The target is a ribbon-helix-helix domain-containing protein from Hyphomicrobiales, and the sequence used here may be just one domain of it. The site of interest is a stretch of helix, the short loop that follows it, and the start of the next helix.

Target sequence: MEELHSITISHERLDDCRDVVEPDLKDLIRTTIASGFSAEEVLIAISELVAEDFAAVVKTPSVH

The binder is an antibody Fv, made of paired heavy-chain and light-chain variable domains.

Starting design: VH: QVQLVQSGAEVKKPGASVKVSCKASGYTFTDYLIHWVRQAPGQGLEWMGWIPPKSGNTNYAQKVQGRVTMTADTSTSTAYMDLRSLRSDDTAVYYCARYDRETDGFVWGQGTTVTVSS VL: DIVMTQTPLSLSVTPGQPASISCKSSQSAFENEDYVLLYWYLQKPGQPPQLLIYEISNRGSGVPDRFSGSGSGTDFTLKISRVEAEDVGIYYCMQVDDSRVTFGQGTKVEIK

Folding the sequences together gives this model.
Amino acid sequence: MEELHSITISHERLDDCRDVVEPDLKDLIRTTIASGFSAEEVLIAISELVAEDFAAVVKTPSVH
Amino acid sequence: QVQLVQSGAEVKKPGASVKVSCKASGYTFTDYLIHWVRQAPGQGLEWMGWIPPKSGNTNYAQKVQGRVTMTADTSTSTAYMDLRSLRSDDTAVYYCARYDRETDGFVWGQGTTVTVSS
Amino acid sequence: DIVMTQTPLSLSVTPGQPASISCKSSQSAFENEDYVLLYWYLQKPGQPPQLLIYEISNRGSGVPDRFSGSGSGTDFTLKISRVEAEDVGIYYCMQVDDSRVTFGQGTKVEIK
């Protein structure tokens, strides 16, 4: 019987990851707005790009 | 190094058109917007708009809407600003500019003087 | 459209003395303080503008610490603690908001 591996991500680990990511993400948002896009455009574009990558990661089966 | 090098000075008569070029180097041309800004003699800076070189989907300032066309040629890494139906108050130095994330500000071309006189 | 108003339009300063330039926006375009995109540029005669201050208060690379920026809401200030001969030129505030760029009218600084 092949086991479907599900990775449980801890809330504490996510909080640590958010702390590392946030300053770089805020800088990307600010500088892209400064280059000429609206804040709304930048946030929508980032959200769509993240969703694409997330869909790719979720579709990758766990390996054993 | 990021560089923006513009075409030379132009002298035009009222009613004519002018096309200013801005050749980019030192970066991936299609990844950054190109802005155009002008400055009439003894006057302040006036933003004219920007172009994304990849798509060509321009954003123009209202004051120049209808008389300006901005284009980009990705094969030569060159942006263009075409201003039509010239008037004497279009006499200005025209700059292209690109926002630079490493220096947190615009990198400017050297400017192109356009003189409109009868 | 947003109008950026600079005062004074001209300054004549004795070398070594301070100078202060005000920039006021006609309306608050910054509903999120995390994205307040207000800049100061210096344009020397015959040259394109050069960056002094980005995002209200941050000095650009290589900019002397005698330059400082401050402000919030609609009111912003550039200060020069001790004006030097190389500081002569026209100072512009610039705002980026809603895919548009707006400049103040400029403040000419000269040495007397």
């Amino acid at each position: 019987m092949e086991e479907l591996h599900s990775i449980t991500i801890s809330h504490e680990r996510l909080d640590d990851c958010r702390d590392v990511v946030e300053p770089d993400l805020k800088d990307l948002i600010r500088t892209t707005i400064a280059s000429g896009f609206s804040a709304e455009e930048v946030l929508i574009a980032i959200s769509e790009l993240v969703a694409e990558d997330f869909a790719a990661v979720v579709k990758t089966p766990s390996v054993h | 190094q990021v560089q923006l090098v513009q075409s030379g000075a132009e002298v035009k008569k009222p009613g004519a058109s002018v096309k200013v070029s801005c050749k980019a180097s030192g970066y991936t041309f299609t990844d950054y917007l190109i802005h155009w800004v002008r400055q009439a003699p003894g006057q302040g800076l006036e933003w004219m708009g920007w172009i994304p070189p990849k798509s060509g989907n321009t954003n123009y300032a209202q004051k120049v809407q209808g008389r300006v066309t901005m284009t980009a040629d990705t094969s030569t890494s060159t942006a263009y600003m075409d201003l039509r139906s010239l008037r004497s108050d279009d006499t200005a130095v025209y700059y292209c500019a690109r926002y630079d994330r490493e220096t947190d500000g615009f990198v400017w071309g050297q400017g192109t003087t356009v003189t409109v006189s009868s | 459209d947003i109008v950026m108003t600079q005062t004074p339009l001209s300054l004549s300063v004795t070398p070594g003395q301070p100078a202060s330039i005000s920039c006021k926006s006609s309306q608050s375009a910054f509903e999120n303080e995390d994205y307040v995109l207000l800049y100061w540029y210096l344009q020397k005669p015959g040259q394109p503008p050069q960056l002094l201050i980005y995002e209200i208060s941050n000095r650009g690379s290589g900019v002397p610490d005698r330059f400082s920026g401050s402000g919030s809401g609609t009111d912003f200030t550039l200060k020069i603690s001790r004006v030097e001969a190389e500081d002569v030129g026209i100072y512009y505030c610039m705002q980026v908001d809603d895919s548009r760029v707006t400049f103040g009218q400029g403040t000419k600084v000269e040495i007397k």

Residues are numbered sequentially along each chain, not by an antibody numbering scheme. On the target, the helical stretch runs from Lys26 to Ser35, the loop consists of Gly36, Phe37 and Ser38, and Ala39 begins the next helix. Every structure and binding outcome described here comes from computation rather than experiment. Each candidate is built on the running best and compared with it, beginning with the starting design.

## Candidate 1

The first candidate has histidine in place of heavy-chain Leu33 and proline in place of light-chain Ala29. The leucine, in CDR-H1, rests against target Gly36 and Phe37, while the alanine, in CDR-L1, has no consistent contact with the target.

The result is a predicted loss, and the complex is too uncertain for new contacts to be read. A polar ring may suit the target loop less well here, or proline may distort CDR-L1, but the pair cannot separate these effects.

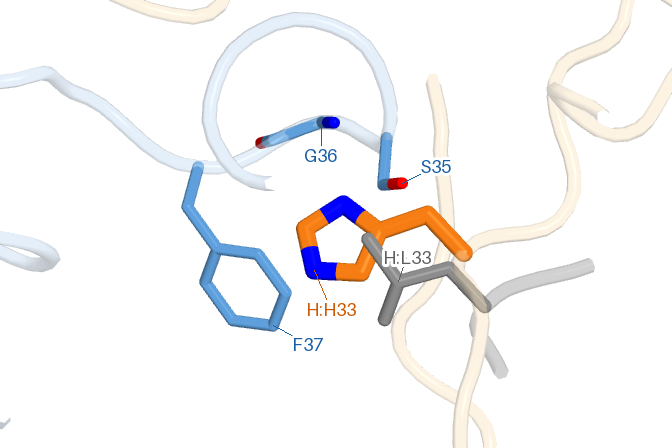
Histidine in place of heavy-chain Leu33 beside target Ser35, Gly36 and Phe37, with the old side chain gray, the new one orange and the target residues blue. Only one of the repeated predictions is pictured each time, with dashes for its possible hydrogen bonds; only those that persist from model to model count as bonds in the text.

## Candidate 2

Here tryptophan goes in place of heavy-chain Leu33, the neighbor of target Gly36 and Phe37, and aspartate in place of light-chain Glu55. That glutamate, in CDR-L2, lies against target Arg30 and forms a salt bridge with it.

A predicted loss follows, with no reliable placement of the binder. Tryptophan may be too bulky beside the loop, and aspartate, which keeps the charge but is one carbon shorter, may struggle to reach the arginine.

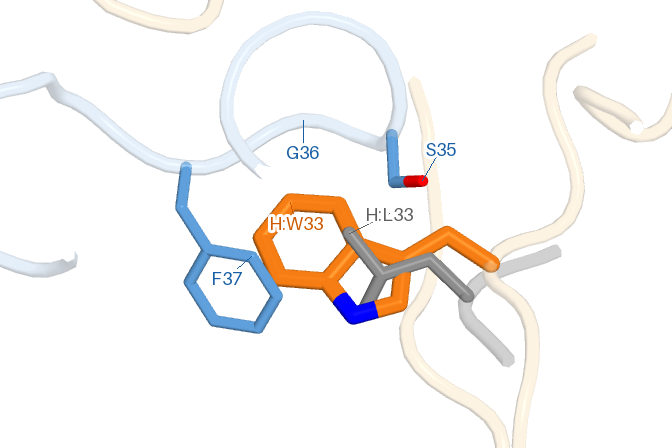
Tryptophan in place of heavy-chain Leu33, with target Ser35, Gly36 and Phe37.

## Candidate 3

This candidate puts asparagine in place of heavy-chain His35 and phenylalanine in place of light-chain Tyr39. The histidine, in CDR-H1, hydrogen-bonds to the backbone of target Ser35. The tyrosine, in CDR-L1, only grazes target Ala34.

The predicted loss is large, and no dependable structure emerges. Asparagine can form hydrogen bonds, but may be too short to preserve this one. Removing the tyrosine hydroxyl could also matter, since a residue with little target contact can still support its neighbors.

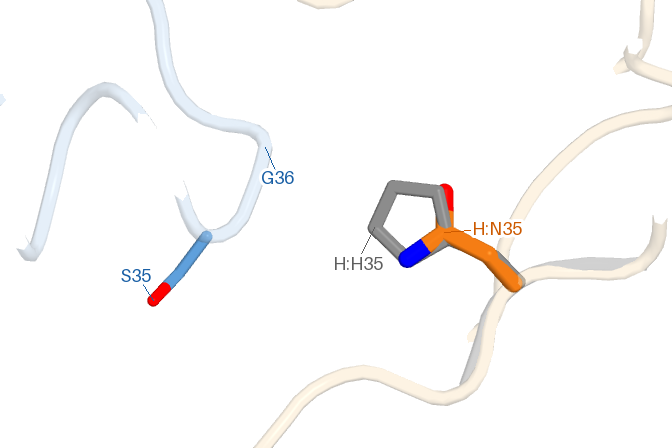
Asparagine in place of heavy-chain His35, with target Ser35 and Gly36.

## Candidate 4

Histidine in place of heavy-chain Leu33 now appears alone, again replacing the side chain that lies against target Gly36 and Phe37.

It gives a predicted loss and leaves the binding geometry unresolved. Histidine is therefore unfavorable in the starting design even without the proline of candidate 1, perhaps because these surroundings do not repay the cost of burying a polar ring.

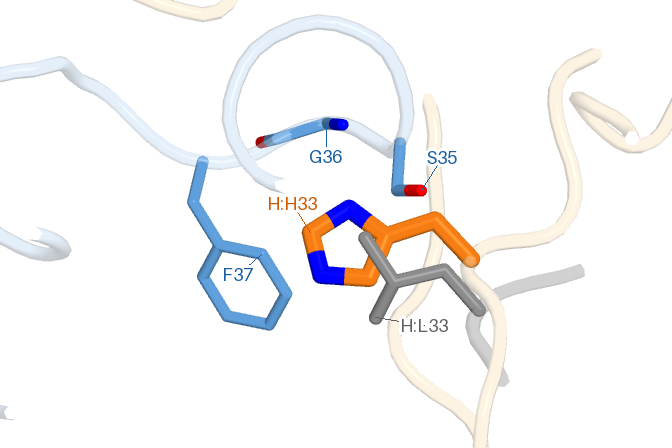
Histidine in place of heavy-chain Leu33, with target Ser35, Gly36 and Phe37.

## Candidate 5

Threonine in place of heavy-chain Leu33 comes with methionine in place of light-chain Tyr39. The leucine covers target Gly36 and Phe37, and the tyrosine just reaches target Ala34.

Together they bring a large predicted loss, without a trustworthy model of the contacts. Threonine offers less nonpolar surface than leucine. Both candidates that replace light-chain Tyr39 fare especially badly, which suggests that it matters, although neither changes it alone.

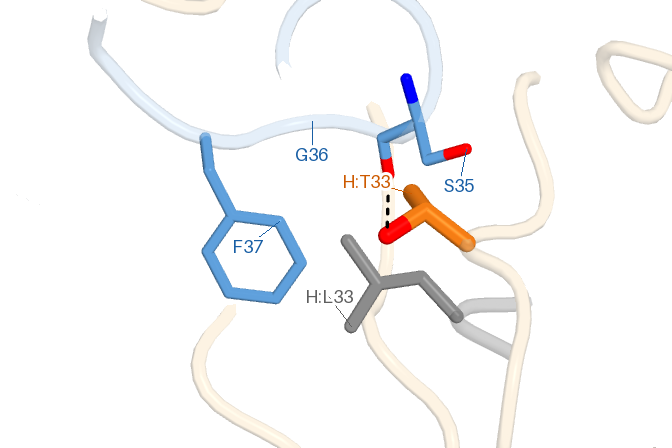
Threonine in place of heavy-chain Leu33, with target Ser35, Gly36 and Phe37.

## Candidate 6

The only substitution is glycine in place of light-chain Leu37, a CDR-L1 residue that sits against target Ile33 and Ala34.

The outcome is a predicted loss, and the binder's position is uncertain. Glycine has no side chain to cover this hydrophobic patch of helix, and it may also make CDR-L1 more flexible.

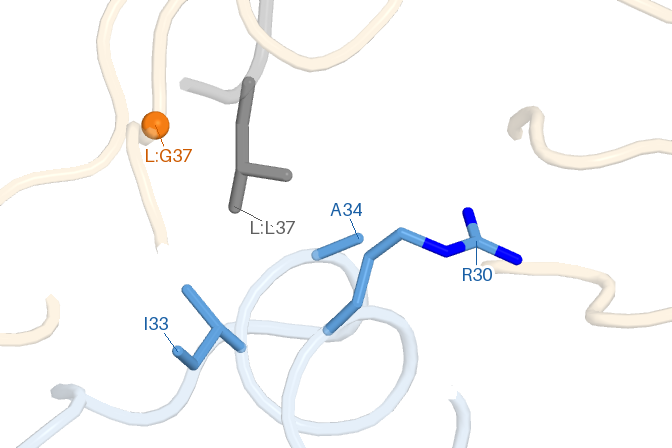
Glycine in place of light-chain Leu37, with target Arg30, Ile33 and Ala34.

## Candidate 7

Next come valine in place of light-chain Leu37 and histidine in place of light-chain Ser99. The leucine meets target Ile33 and Ala34, while the serine, in CDR-L3, hydrogen-bonds to the backbone of target Gly36 and Ser38.

This pair produces a predicted loss, with no clear arrangement of the complex. Valine may fall short of the helix, or histidine may crowd a spot where the target backbone comes close.

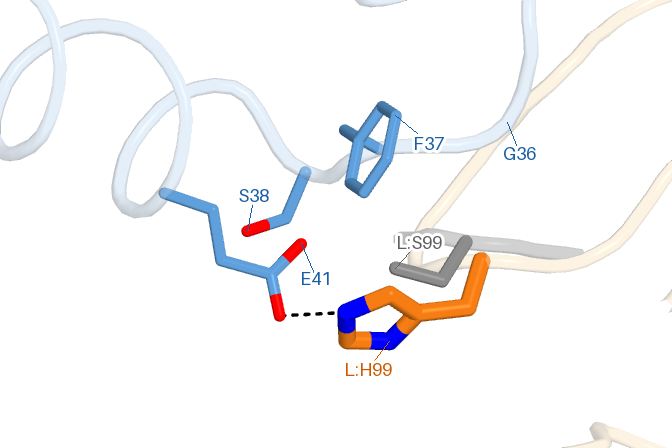
Histidine in place of light-chain Ser99, with target Gly36, Phe37, Ser38 and Glu41.

## Candidate 8

This candidate carries phenylalanine in place of heavy-chain Pro52, a CDR-H2 residue with no stable target contact.

It yields a predicted gain and becomes the running best. The phenylalanine makes no lasting contact either, but the interface shifts elsewhere. Light-chain Phe30 now meets target Ala39, and light-chain Asp34 forms a salt bridge with target Arg30. Less favorably, heavy-chain Trp50 loses its packing against target Gly36, and heavy-chain Asp104 comes near the likewise negative target Asp27. Replacing a rigid proline may let the binder settle differently, though the contacts offer no direct explanation.

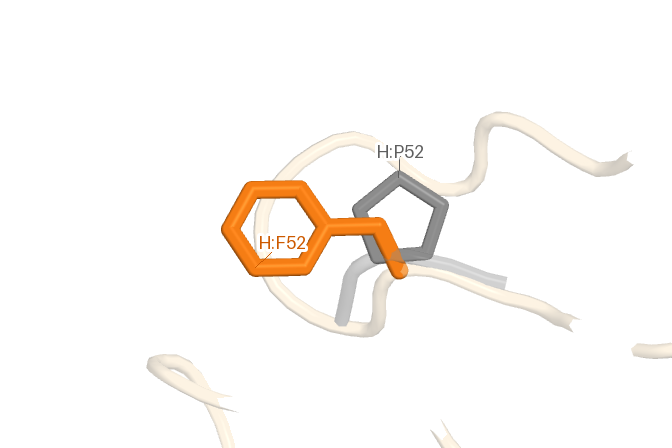
Phenylalanine in place of heavy-chain Pro52, with no target residue close enough to be drawn.

## Candidate 9

Adjacent CDR-L3 positions change, with proline in place of light-chain Asp98 and aspartate in place of light-chain Ser99. The original aspartate brushes target Ser38, and the serine bonds to the backbone of target Gly36 and Ser38.

A large predicted loss results, and the new contacts cannot be assigned. Proline may bend the binder's loop unfavorably, while the new aspartate may press a negative charge against target backbone oxygens.

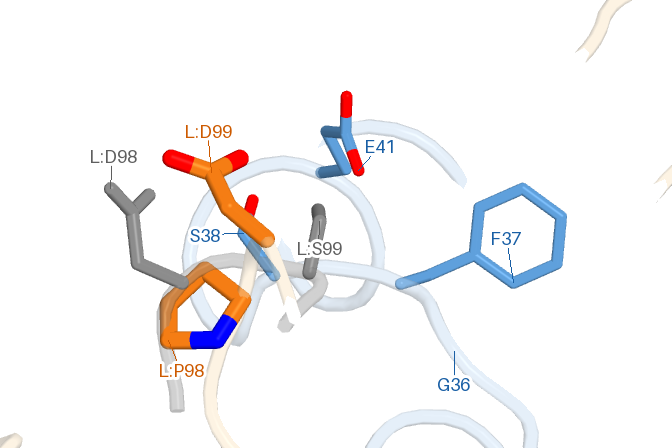
Aspartate in place of light-chain Ser99 and proline in place of light-chain Asp98, with target Gly36, Phe37, Ser38 and Glu41.

## Candidate 10

Serine goes in place of heavy-chain Leu33, and aspartate in place of light-chain Phe30. The leucine contacts target Gly36 and Phe37, and the phenylalanine, in CDR-L1, leans on target Ala39.

The comparison shows a predicted loss. The serine only skims target Ser35 and Phe37, the aspartate has no regular partner, and light-chain Asp34 loses its salt bridge to target Arg30. Heavy-chain Trp50 and Phe52 pick up packing with target Gly36 and Phe37 respectively, but apparently not enough to make up for the missing hydrophobic side chains.

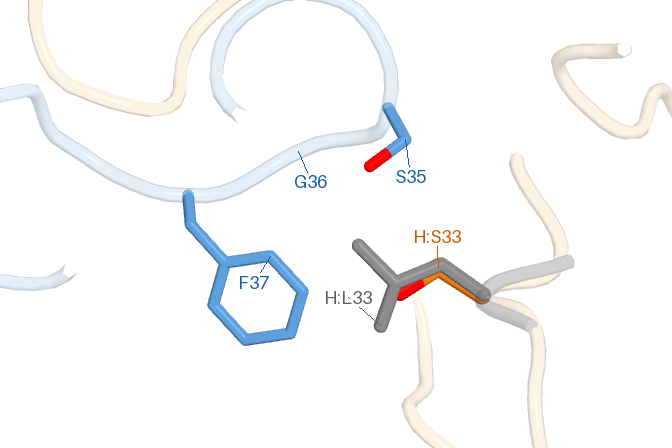
Serine in place of heavy-chain Leu33, with target Ser35, Gly36 and Phe37.

## Candidate 11

Tyrosine in place of light-chain Phe30 is paired with glycine in place of light-chain Ser99. The old ring touches target Ala39, and the serine hydrogen-bonds to the backbone of target Gly36 and Ser38.

A predicted gain makes this the running best, with heavy-chain Phe52 carried along. The tyrosine keeps the contact with target Ala39 and adds a hydrogen bond to its backbone, while the glycine lightly touches the target loop. Light-chain Tyr39 and Val96 settle against target Ala34 and Gly36 respectively, although light-chain Leu37 slips off Ala34. Heavy-chain Asp104 is no longer close to target Asp27. The added hydroxyl, a closer fit allowed by glycine, or both could be responsible.

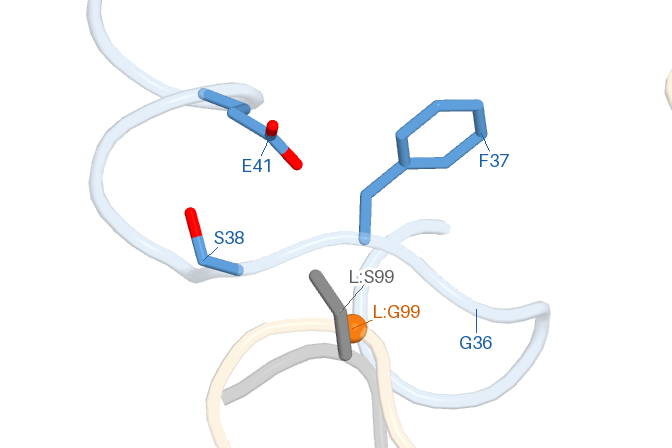
Glycine in place of light-chain Ser99, with target Gly36, Phe37, Ser38 and Glu41.

## Candidate 12

The substitutions are methionine in place of light-chain Tyr35 and alanine in place of light-chain Gly99. The tyrosine, in CDR-L1, spans target Ile29, Ile33 and Ala39, and the glycine skims target Gly36 through Ser38.

This is a predicted loss. The alanine nestles against target Phe37 and Ser38, but the methionine reaches only Ile29. Light-chain Tyr30 loses its hydrogen bond to target Ala39, and light-chain Leu37 takes over from Tyr39 against target Ala34. A flexible side chain probably covers the hydrophobic patch less well than a broad ring, and alanine's methyl group may also nudge the target loop away.

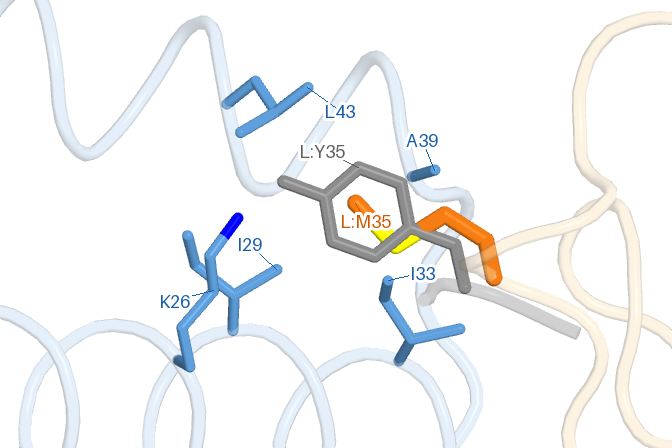
Methionine in place of light-chain Tyr35, with target Lys26, Ile29, Ile33, Ala39 and Leu43.

## Candidate 13

Histidine in place of heavy-chain Leu33 is combined with arginine in place of heavy-chain Asp104. The leucine still lies against target Gly36 and Phe37, while the aspartate, in CDR-H3, has no persistent target contact.

The pair delivers a predicted gain, and both substitutions enter the running best. The arginine forms a salt bridge with target Asp27 and lies along Thr31. The histidine hydrogen-bonds to the backbone of target Ser35 and fits against Ser35, Gly36 and Phe37. Heavy-chain Phe52 and Arg101 gain packing with target Phe37 and Thr32 respectively, and heavy-chain Trp50 trades its hydrogen bond to target Gly36 for packing. Light-chain Tyr30 loses its hydrogen bond to target Ala39, and light-chain Tyr35 leaves target Ile33.

Reversing the charge near target Asp27 is a plausible source of the gain, but it is not tested alone. Histidine was unfavorable in candidate 4, so either it suits these altered surroundings or the arginine outweighs its cost.

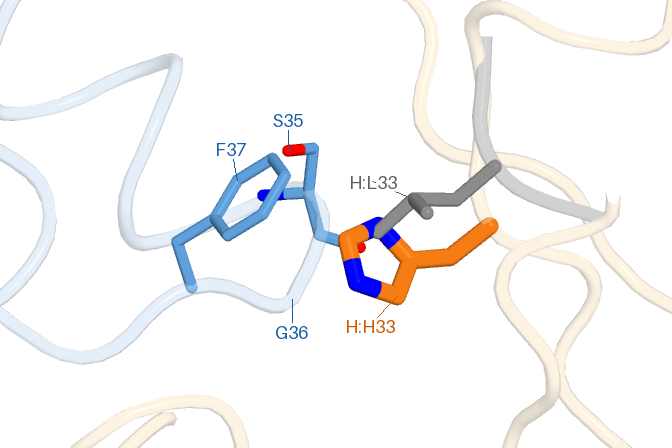
Histidine in place of heavy-chain Leu33, with target Ser35, Gly36 and Phe37.

## Candidate 14

This candidate has tryptophan in place of light-chain Leu37, which now touches target Arg30, Ile33 and Ala34.

The change brings a predicted loss. Tryptophan keeps only the contact with target Arg30, and light-chain Tyr35 comes off target Lys26. Light-chain Glu55 is no longer near the like charge of target Asp27, but that relief seems insufficient. The large ring probably cannot fit where leucine does. Together with candidate 6, this suggests that the position needs a medium-sized side chain.

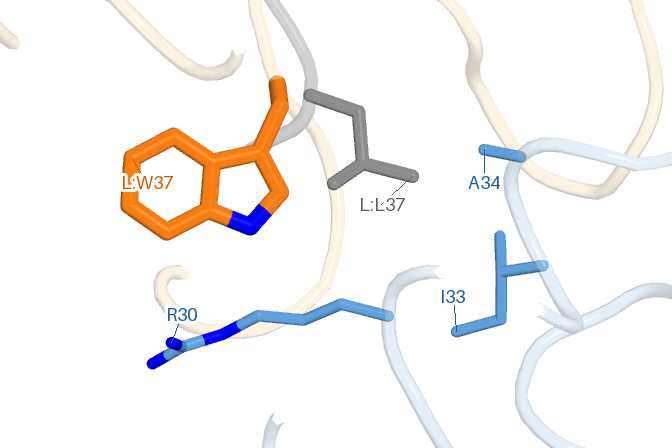
Tryptophan in place of light-chain Leu37, with target Arg30, Ile33 and Ala34.

## Candidate 15

Histidine goes in place of heavy-chain Arg104, which forms a salt bridge with target Asp27 and rests on target Thr31.

The prediction is essentially unchanged, so the running best keeps arginine. The histidine hydrogen-bonds to target Asp27, while heavy-chain Arg101 loses its packing against target Thr32. A hydrogen-bonding partner for the target aspartate appears to serve about as well as a salt bridge.

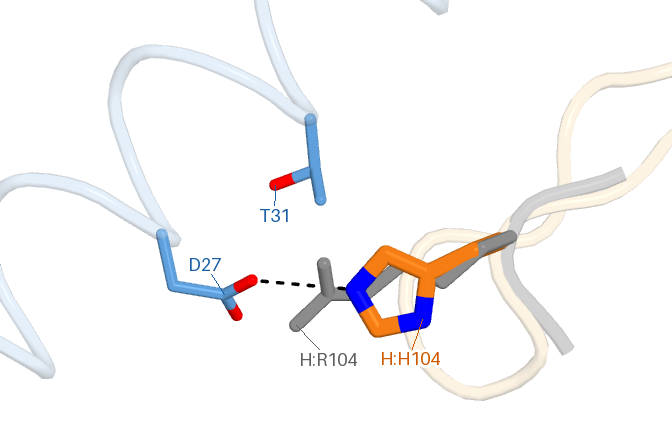
Histidine in place of heavy-chain Arg104, with target Asp27 and Thr31.

## What the predictions favor

The overall best is candidate 13, a large predicted gain over the start, with an interface modelled at moderate confidence. It carries heavy-chain His33, Phe52 and Arg104, and light-chain Tyr30 and Gly99.

Final design: VH: QVQLVQSGAEVKKPGASVKVSCKASGYTFTDYHIHWVRQAPGQGLEWMGWIFPKSGNTNYAQKVQGRVTMTADTSTSTAYMDLRSLRSDDTAVYYCARYDRETRGFVWGQGTTVTVSS VL: DIVMTQTPLSLSVTPGQPASISCKSSQSAYENEDYVLLYWYLQKPGQPPQLLIYEISNRGSGVPDRFSGSGSGTDFTLKISRVEAEDVGIYYCMQVDDGRVTFGQGTKVEIK

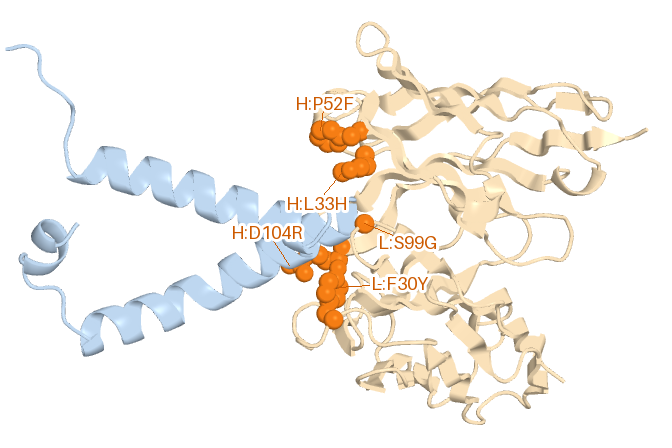
The whole final complex, with the target pale blue, the binder pale orange and the side chains that differ from the start as orange spheres.

At the charged end of the target helix, the predictions favor complementary partners. Acidic light-chain Asp34 pairs with target Lys26 and Arg30, light-chain Glu55 lies against that arginine, and arginine or histidine at heavy-chain 104 engages target Asp27. Further along, heavy-chain Tyr99 and Arg101 cover the surface around target Thr31, though neither is varied. The hydrophobic patch of target Ile29, Ile33 and Ala34 appears best served by leucine at light-chain 37 and an aromatic ring at light-chain 35, with another ring at light-chain 30 beside target Ala39.

Around the target loop, the predictions favor a close fit and hydrogen bonds to the backbone. That means keeping heavy-chain His35 and Trp50, and a very small residue at light-chain 99. Heavy-chain 33 suits leucine or, in the final surroundings, histidine, and phenylalanine is preferred to proline at heavy-chain 52.

The clearest things to avoid are glycine and tryptophan at light-chain 37, each a predicted loss on its own. Paired substitutions also argue, less firmly, against replacing light-chain Tyr39, adding bulk or charge at light-chain 99, and putting a small polar or very large side chain at heavy-chain 33.